Engineer: The target is a RapZ C-terminal domain-containing protein from Acidobacteriota.

Target sequence: MDTSDHSVHSLRKVLLERHSPRGEAAPLRIQVLSFGHKFGTPRDMELLFDVRHLPNPFFVNGLRELPGSDRRVVRYLKDQPEVEETLKRFDDLLQYLLPQYQREGKSYLTVGIGCTGGRHRSVMIASELAARLRRAGFDAHAVHRDLRKSTTARK

Starting nanobody, numbered sequentially along the chain: QVQLVESGGGPVEAGGSLRLSCAASGRISSAYVLAWFRQAPGKEREFLSVLMLDGTPFSIADSVKGRFTMSRDPAKITVYLQMNGLKPEDTAVYYCAAFDSRISDDYDSSDGYDDWGQGTQVTVSS

The two are predicted to dock like this:
């Protein structure tokens, strides 16, 4: 099999044809859905990322009652090295997968981001991930299923 | 593996005071939450108190509010339960328990805790 300079140019041409204005793939609409495992796992997700490996603001003084969209919660989480690494890894994986789903003609995709209560970690991660995907040219938005639910553990 | 060892229990007269200690060791991290429970004869384990990760108050059971105070020594991964105004009803085995706050926020139920000490007996005479 010949792997000459022509293969690089040929691959580039194929990729351009697939992304031309006359391409067959409809725009993929991506929902990044945050949820809390304590309220049950959403149905009909294509991908699920559990982020309970990240520090939990619930037990951090001053942060419990704040949502994951609040700047103080975001700052706390972003100060944790594992949060940025997690976002990078998720973004890298999705940058690989999403063009393939578009090529197969998929119209909608739901990426679930789950933490315990669905108010802090999953909200922050889903919002940030959706923003990174939008900057990369994808039609992505965050939806927060459990943001306004009670954080009381049980009862 | 997390190991929890309670100490400081024993007999005490009604109205008296005791201070319980729980030393934590092993594979414990700054994400672990420690709490106190007790179990009176013939009863289920009762949640008593838990702190925020920084050692400030978070929750204390109504049955002991105003009499019991939980605190932490940040240097030793040790938590304490100061028990004042003890009553015969406080007679129980007192347990220290821990869980990973990253996984659970079920702080006031024994089902939420993964690691338990063997307990220390407190006996309050009338």
């Amino acid at each position: 099999m010949d792997t000459s300079d022509h293969s690089v140019h040929s691959l580039r041409k194929v990729l351009l044809e697939r992304h031309s204005p006359r391409g067959e793939a409809a725009p993929l609409r991506i929902q990044v859905l945050s949820f809390g495992h304590k309220f049950g796992t959403p149905r009909d997700m294509e991908l699920l990322f559990d982020v309970r490996h990240l520090p939990n603001p619930f037990f951090v003084n001053g942060l419990r009652e704040l949502p994951g969209s609040d700047r103080r919660v975001v700052r706390y989480l972003k100060d944790q090295p594992e949060v940025e690494e997690t976002l990078k890894r998720f973004d890298d994986l999705l940058q690989y997968l999403l063009p393939q789903y578009q090529r197969e003609g998929k119209s909608y995709l739901t990426v679930g981001i789950g933490c315990t209560g669905g108010r802090h970690r999953s909200v922050m991660i889903a919002s940030e991930l959706a923003a990174r995907l939008r900057r990369a040219g994808f039609d992505a938005h965050a939806v927060h299923r459990d943001l306004r639910k009670s954080t009381t553990a049980r009862k | 593996q997390v190991q929890l060892v309670e100490s400081g229990g024993g007999p005490v007269e009604a109205g008296g005071s005791l201070r319980l200690s729980c030393a934590a060791s092993g594979r414990i991290s700054s994400a672990y939450v420690l709490a106190w429970f007790r179990q009176a004869p013939g009863k289920e384990r009762e949640f008593l108190s838990v702190l925020m990760l920084d050692g400030t108050p978070f929750s204390i059971a109504d049955s002991v509010k105003g009499r019991f105070t939980m605190s932490r020594d940040p240097a030793k991964i040790t938590v304490y339960l100061q028990m004042n105004g003890l009553k015969p009803e406080d007679t129980a085995v007192y347990y220290c328990a821990a869980f990973d706050s990253r996984i659970s926020d079920d702080y006031d139920s024994s089902d939420g805790y993964d690691d338990w000490g063997q307990g220390t007996q407190v006996t309050v005479s009338s």

Analyst: Every structure and outcome here is a prediction, and none rests on measured binding.

Engineer: What is the expected binding outcome of S101G relative to the starting design?

Analyst: Likely much impaired. The binder's Ser101, in CDR3, hydrogen-bonds through its backbone to the target's Asn56 and rests against the target's Phe59. With glycine, the complex has no reliable predicted arrangement. Glycine keeps the backbone groups needed for that bond, so I infer that the side chain matters, either by touching the ring or by limiting the loop's flexibility.

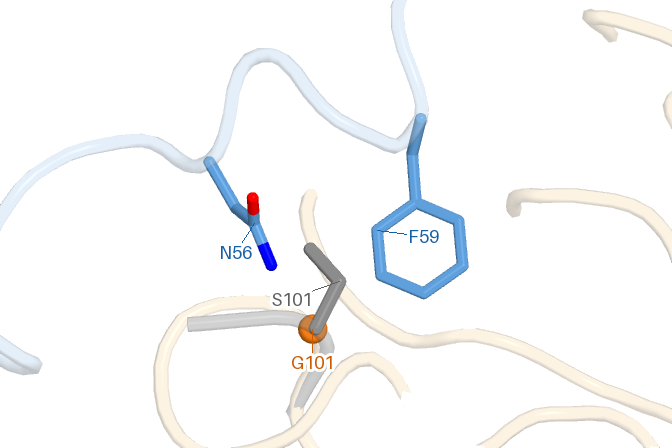
S101G beside the target's Asn56 and Phe59, with the old side chain gray, the new one orange and target residues blue. In every panel, a dashed line is a polar contact in that particular model; some don't hold up in repeat predictions, and the text doesn't count them.

Engineer: Is M52Y deleterious to binding of the target?

Analyst: Yes, in this design it is predicted to be severely deleterious. The binder's Met52, in CDR2, lies against the target's Phe59 and Asn61, and the tyrosine mutant cannot be placed on the target with confidence. Methionine can bend to fit a gap, whereas a rigid ring may be hard to accommodate among the present neighbors. The starting design remains the running best.

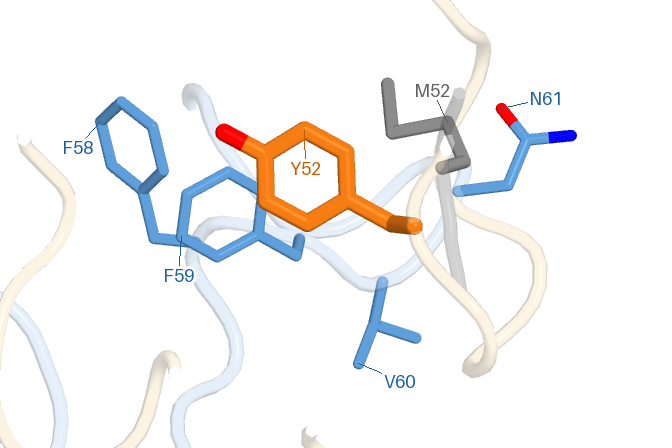
M52Y laid onto the earlier design's pose, with the target's Phe58, Phe59, Val60 and Asn61.

Engineer: Tell me whether I103F affects how the binder binds the target.

Analyst: It doesn't appear to change predicted strength, so Ile103 stays. This CDR3 residue makes a backbone hydrogen bond to the target's Thr116. Phenylalanine loses that bond and leans on the target's Arg52 instead. Aromatic rings often sit well against arginine, so the gain and the loss may roughly cancel.

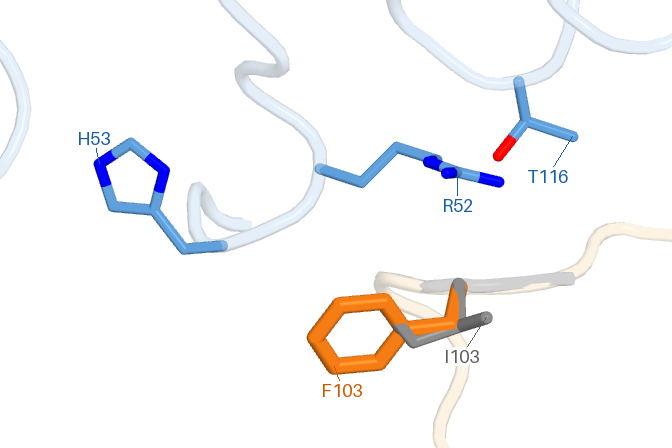
I103F with the target's Arg52, His53 and Thr116.

Engineer: Would you expect V33A to help this binder engage the target?

Analyst: No, it is expected to hinder engagement badly. The binder's Val33, in CDR1, is among the side chains surrounding the target's Phe59, and with alanine no dependable binding mode emerges. Removing valine's two methyl groups probably leaves a hollow beside the ring, where close nonpolar packing is needed.

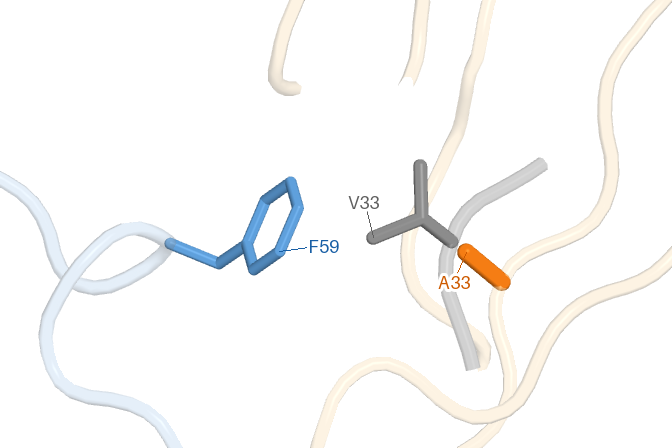
V33A next to the target's Phe59.

Engineer: Tell me what D105E does to affinity for the target.

Analyst: It raises predicted affinity, and this mutant becomes the running best. The binder's Asp105, in CDR3, forms a salt bridge with the target's Lys38 and touches its Phe58 and Phe59. Glutamate keeps the bridge and the Phe58 contact, gives up Phe59, and adds a hydrogen bond to the target's Asn56 and contact with its Thr116. The extra methylene seems to let the same negative charge reach more polar partners.

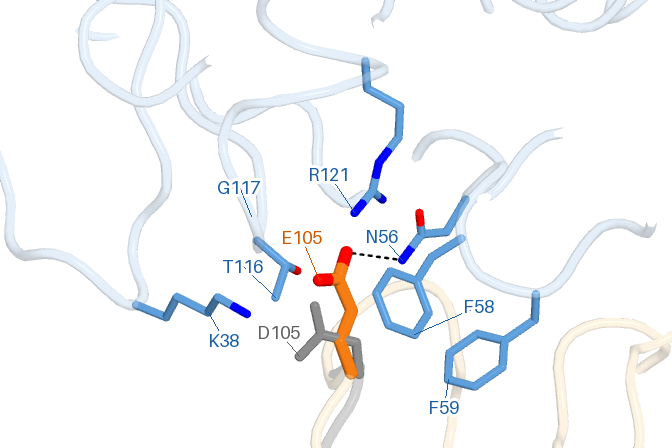
D105E among the target's Lys38, Asn56, Phe58, Phe59 and Thr116.

Engineer: Does L53V tend to improve or spoil binding?

Analyst: It seems to do neither in the predictions, and Leu53 is kept. This CDR2 leucine touches the target's Phe59, and their backbones share a hydrogen bond. The shorter valine makes no consistent contact with the target. The contacts don't explain why that loss costs so little.

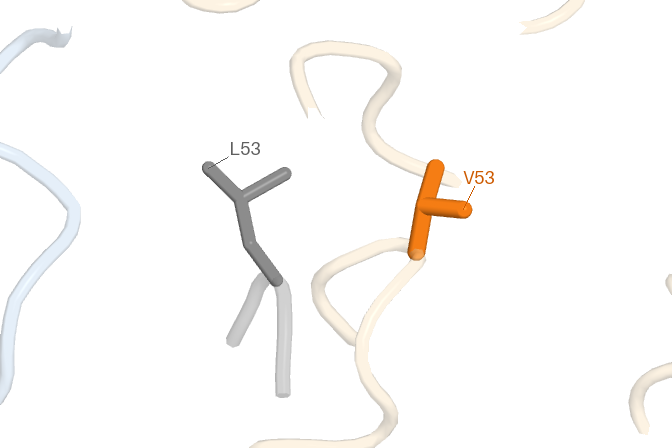
L53V with the old binder laid onto the new pose, where no target residue is close enough to be drawn.

Engineer: How is R102S expected to bind relative to the running best?

Analyst: Likely far more weakly. The binder's Arg102, in CDR3, lies along the target's Leu54, while its backbone hydrogen-bonds to the target's Thr116 and Arg121. Serine keeps the Arg121 bond and finds another to the backbone of the target's Arg52, but the Leu54 and Thr116 contacts go. So does the salt bridge from the binder's Glu105 to the target's Lys38. I infer that arginine's long side chain helps seat the loop, so shortening it disturbs other residues too.

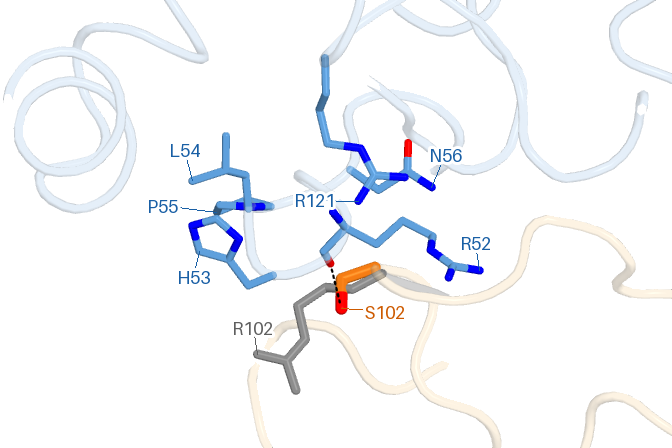
R102S with the target's Arg52, Leu54, Asn56 and Arg121.

Engineer: Is S109G deleterious to binding?

Analyst: No, it is predicted to be neutral, and the running best is unchanged. Neither serine nor glycine at this CDR3 position keeps a lasting contact with the target. Unlike the same swap at the binder's Ser101, this one has no interaction to disrupt, which plausibly explains the tolerance.

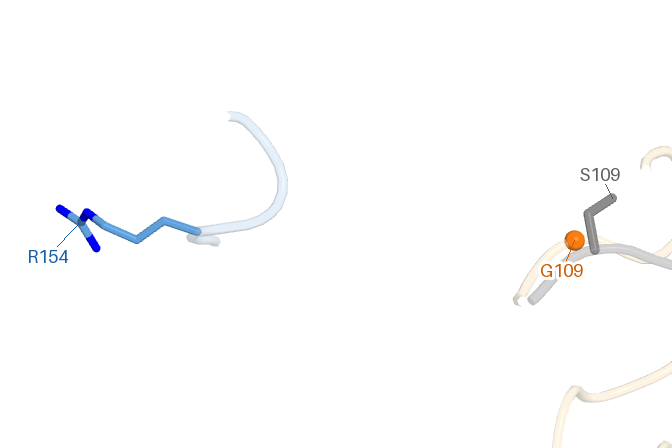
S109G near the target's Arg154.

Engineer: Does E105W affect how the binder binds?

Analyst: It seems to: predicted binding weakens sharply, and the modelled placement becomes unreliable. Tryptophan cannot replace the salt bridge from the binder's Glu105 to the target's Lys38, and its bulk may not fit where glutamate reaches the target's Asn56, Phe58 and Thr116. Taken with aspartate, this suggests the position needs a slim acidic side chain, despite the aromatic residues nearby. Glu105 stays.

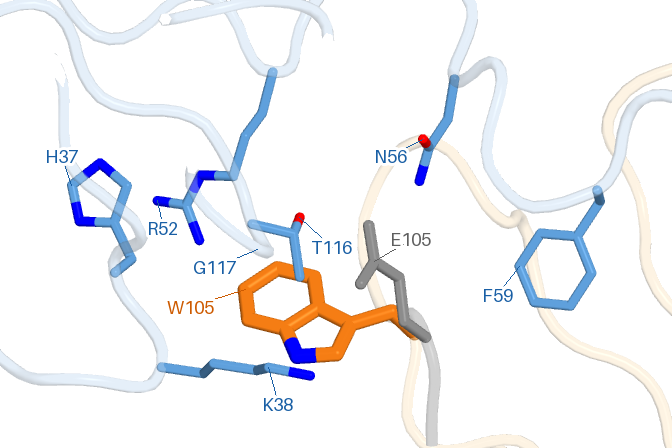
E105W laid onto the earlier design's pose, with the target's Lys38, Asn56, Phe59 and Thr116.

Engineer: Would you expect S101D to help engagement?

Analyst: No, it should hinder it greatly, according to the prediction. Where the binder's Ser101 meets the target's Asn56 and Phe59, aspartate leaves no trustworthy model of the complex. A larger, charged group may be costly to bury against a ring. Since glycine also fares poorly, the site seems to suit a side chain that is small and uncharged, but still present.

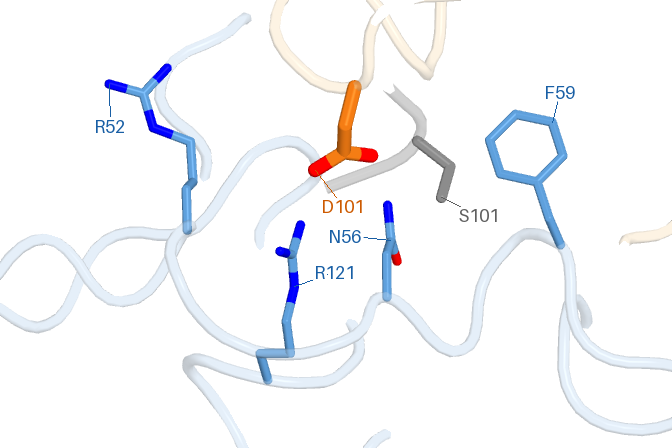
S101D laid onto the earlier design's pose, with the target's Arg52, Asn56, Phe59 and Arg121.

Engineer: What does L53I do to affinity?

Analyst: It leaves computed affinity about unchanged, so leucine is retained. Isoleucine preserves both the backbone hydrogen bond and the packing with the target's Phe59. With valine also comparable, the binder's position 53 appears indifferent among these branched nonpolar side chains.

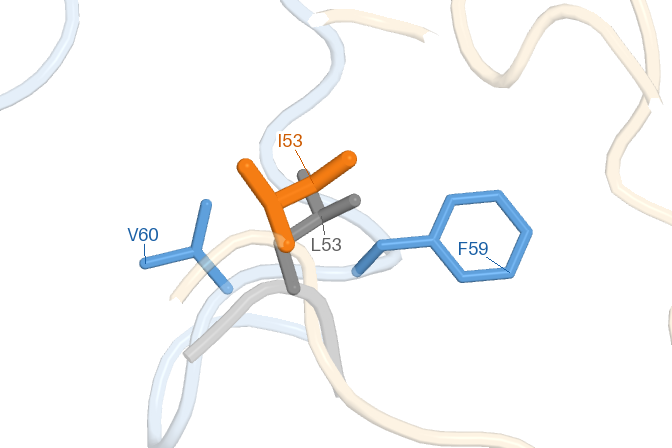
L53I beside the target's Phe59 and Val60.

Engineer: Does F58D tend to improve or spoil binding?

Analyst: It tends to improve predicted binding, and this mutant, which also carries D105E, is the new running best. The binder's Phe58, in CDR2, sits against the target's Phe58, Phe59 and Arg64. Aspartate gives up that packing and forms a salt bridge with Arg64. Here, pairing with the arginine's positive charge appears to be worth more than the ring's broader contact.

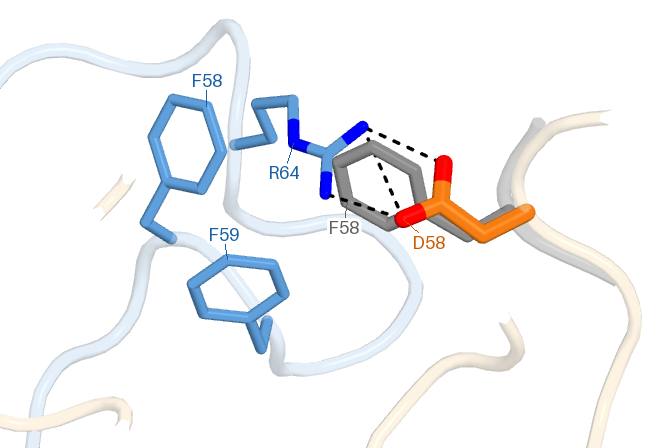
F58D on the binder, facing the target's Phe58, Phe59 and Arg64.

Engineer: What is the expected outcome of M52Y relative to this running best?

Analyst: Likely improved, and the swap is carried forward. Like Met52, the binder's Tyr52 touches the target's Phe59 and Asn61, and it also reaches Val60. The binder's Thr56 gains a hydrogen bond to the target's Asn61 as well.

The same swap fares very poorly in the starting design, which lacks D105E and F58D. Perhaps replacing the binder's bulky Phe58, also in CDR2, makes room for tyrosine, although no mutant separates that effect from the effect of D105E. A swap's value can depend on what else has changed.

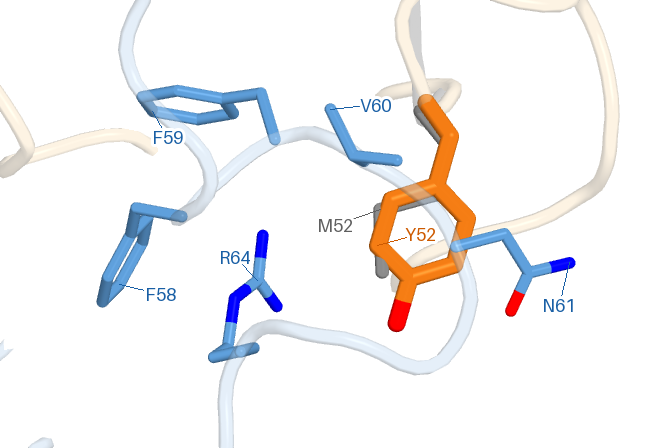
M52Y with the target's Phe58, Phe59, Val60, Asn61 and Arg64.

Engineer: Is T56A deleterious to binding?

Analyst: Yes, strongly so in the prediction, and Thr56 is kept. This CDR2 threonine now hydrogen-bonds to the target's Asn61. Alanine has no hydroxyl, and the mutant's position on the target becomes uncertain. That suggests the polar link helps hold CDR2 in place, though threonine's shape could also contribute.

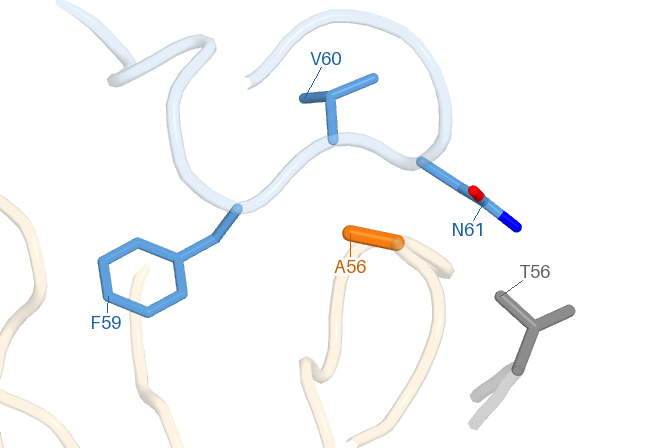
T56A laid onto the earlier design's pose, with the target's Phe59, Val60 and Asn61.

Engineer: Tell me whether D108N affects how the binder binds.

Analyst: It seems to: modelled binding weakens greatly. In the running best, the binder's Asp108, in CDR3, forms a salt bridge with the target's Arg154. With asparagine, no convincing complex is predicted. The two side chains are nearly the same size, so the lost negative charge is the likeliest cause.

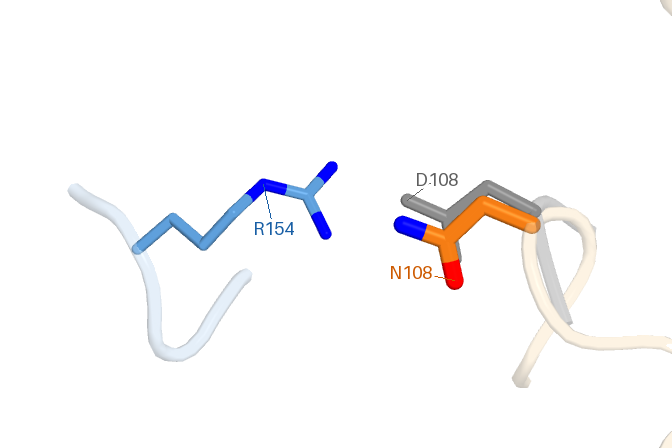
D108N laid onto the earlier design's pose, with the target's Arg154.

Engineer: Which design comes out best overall?

Analyst: The one carrying D105E, F58D and M52Y. It is predicted to bind far better than the starting nanobody, and its interface is modelled with confidence.

Final sequence: QVQLVESGGGPVEAGGSLRLSCAASGRISSAYVLAWFRQAPGKEREFLSVLYLDGTPDSIADSVKGRFTMSRDPAKITVYLQMNGLKPEDTAVYYCAAFDSRISEDYDSSDGYDDWGQGTQVTVSS

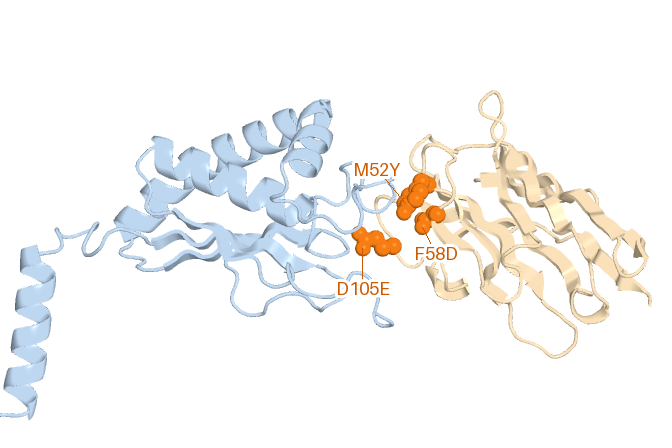
The whole final complex, with the target pale blue, the binder pale orange and the side chains that differ from the start as orange spheres.

Engineer: What does this target want from a binder?

Analyst: The predictions favor a close fit around the target's Phe59, supplied by the binder's Val33, Tyr52, Leu53, Phe99, Ser101 and Tyr107. Position 33 favors valine's nonpolar bulk over alanine, and position 101 favors small, uncharged serine. Tyrosine at 52 is favored only in the design that already has Asp58 and Glu105. Phe99 and Tyr107 make contact, but no mutant tests them.

Around that center, the predictions favor acidic side chains facing the target's positive charges: the binder's Glu105 with Lys38, Asp58 with Arg64 and Asp108 with Arg154. They also favor the binder's Thr56 as a hydrogen-bond partner for the target's Asn61, and the long Arg102 against the target's Leu54, with CDR3 backbone bonds to Asn56, Thr116 and Arg121.

They disfavor trimming the binder's positions 33, 56 or 102, putting glycine or aspartate at 101, and replacing the acids with tryptophan at 105 or asparagine at 108. Positions 53, 103 and 109 tolerate the swaps tried, with no predicted gain.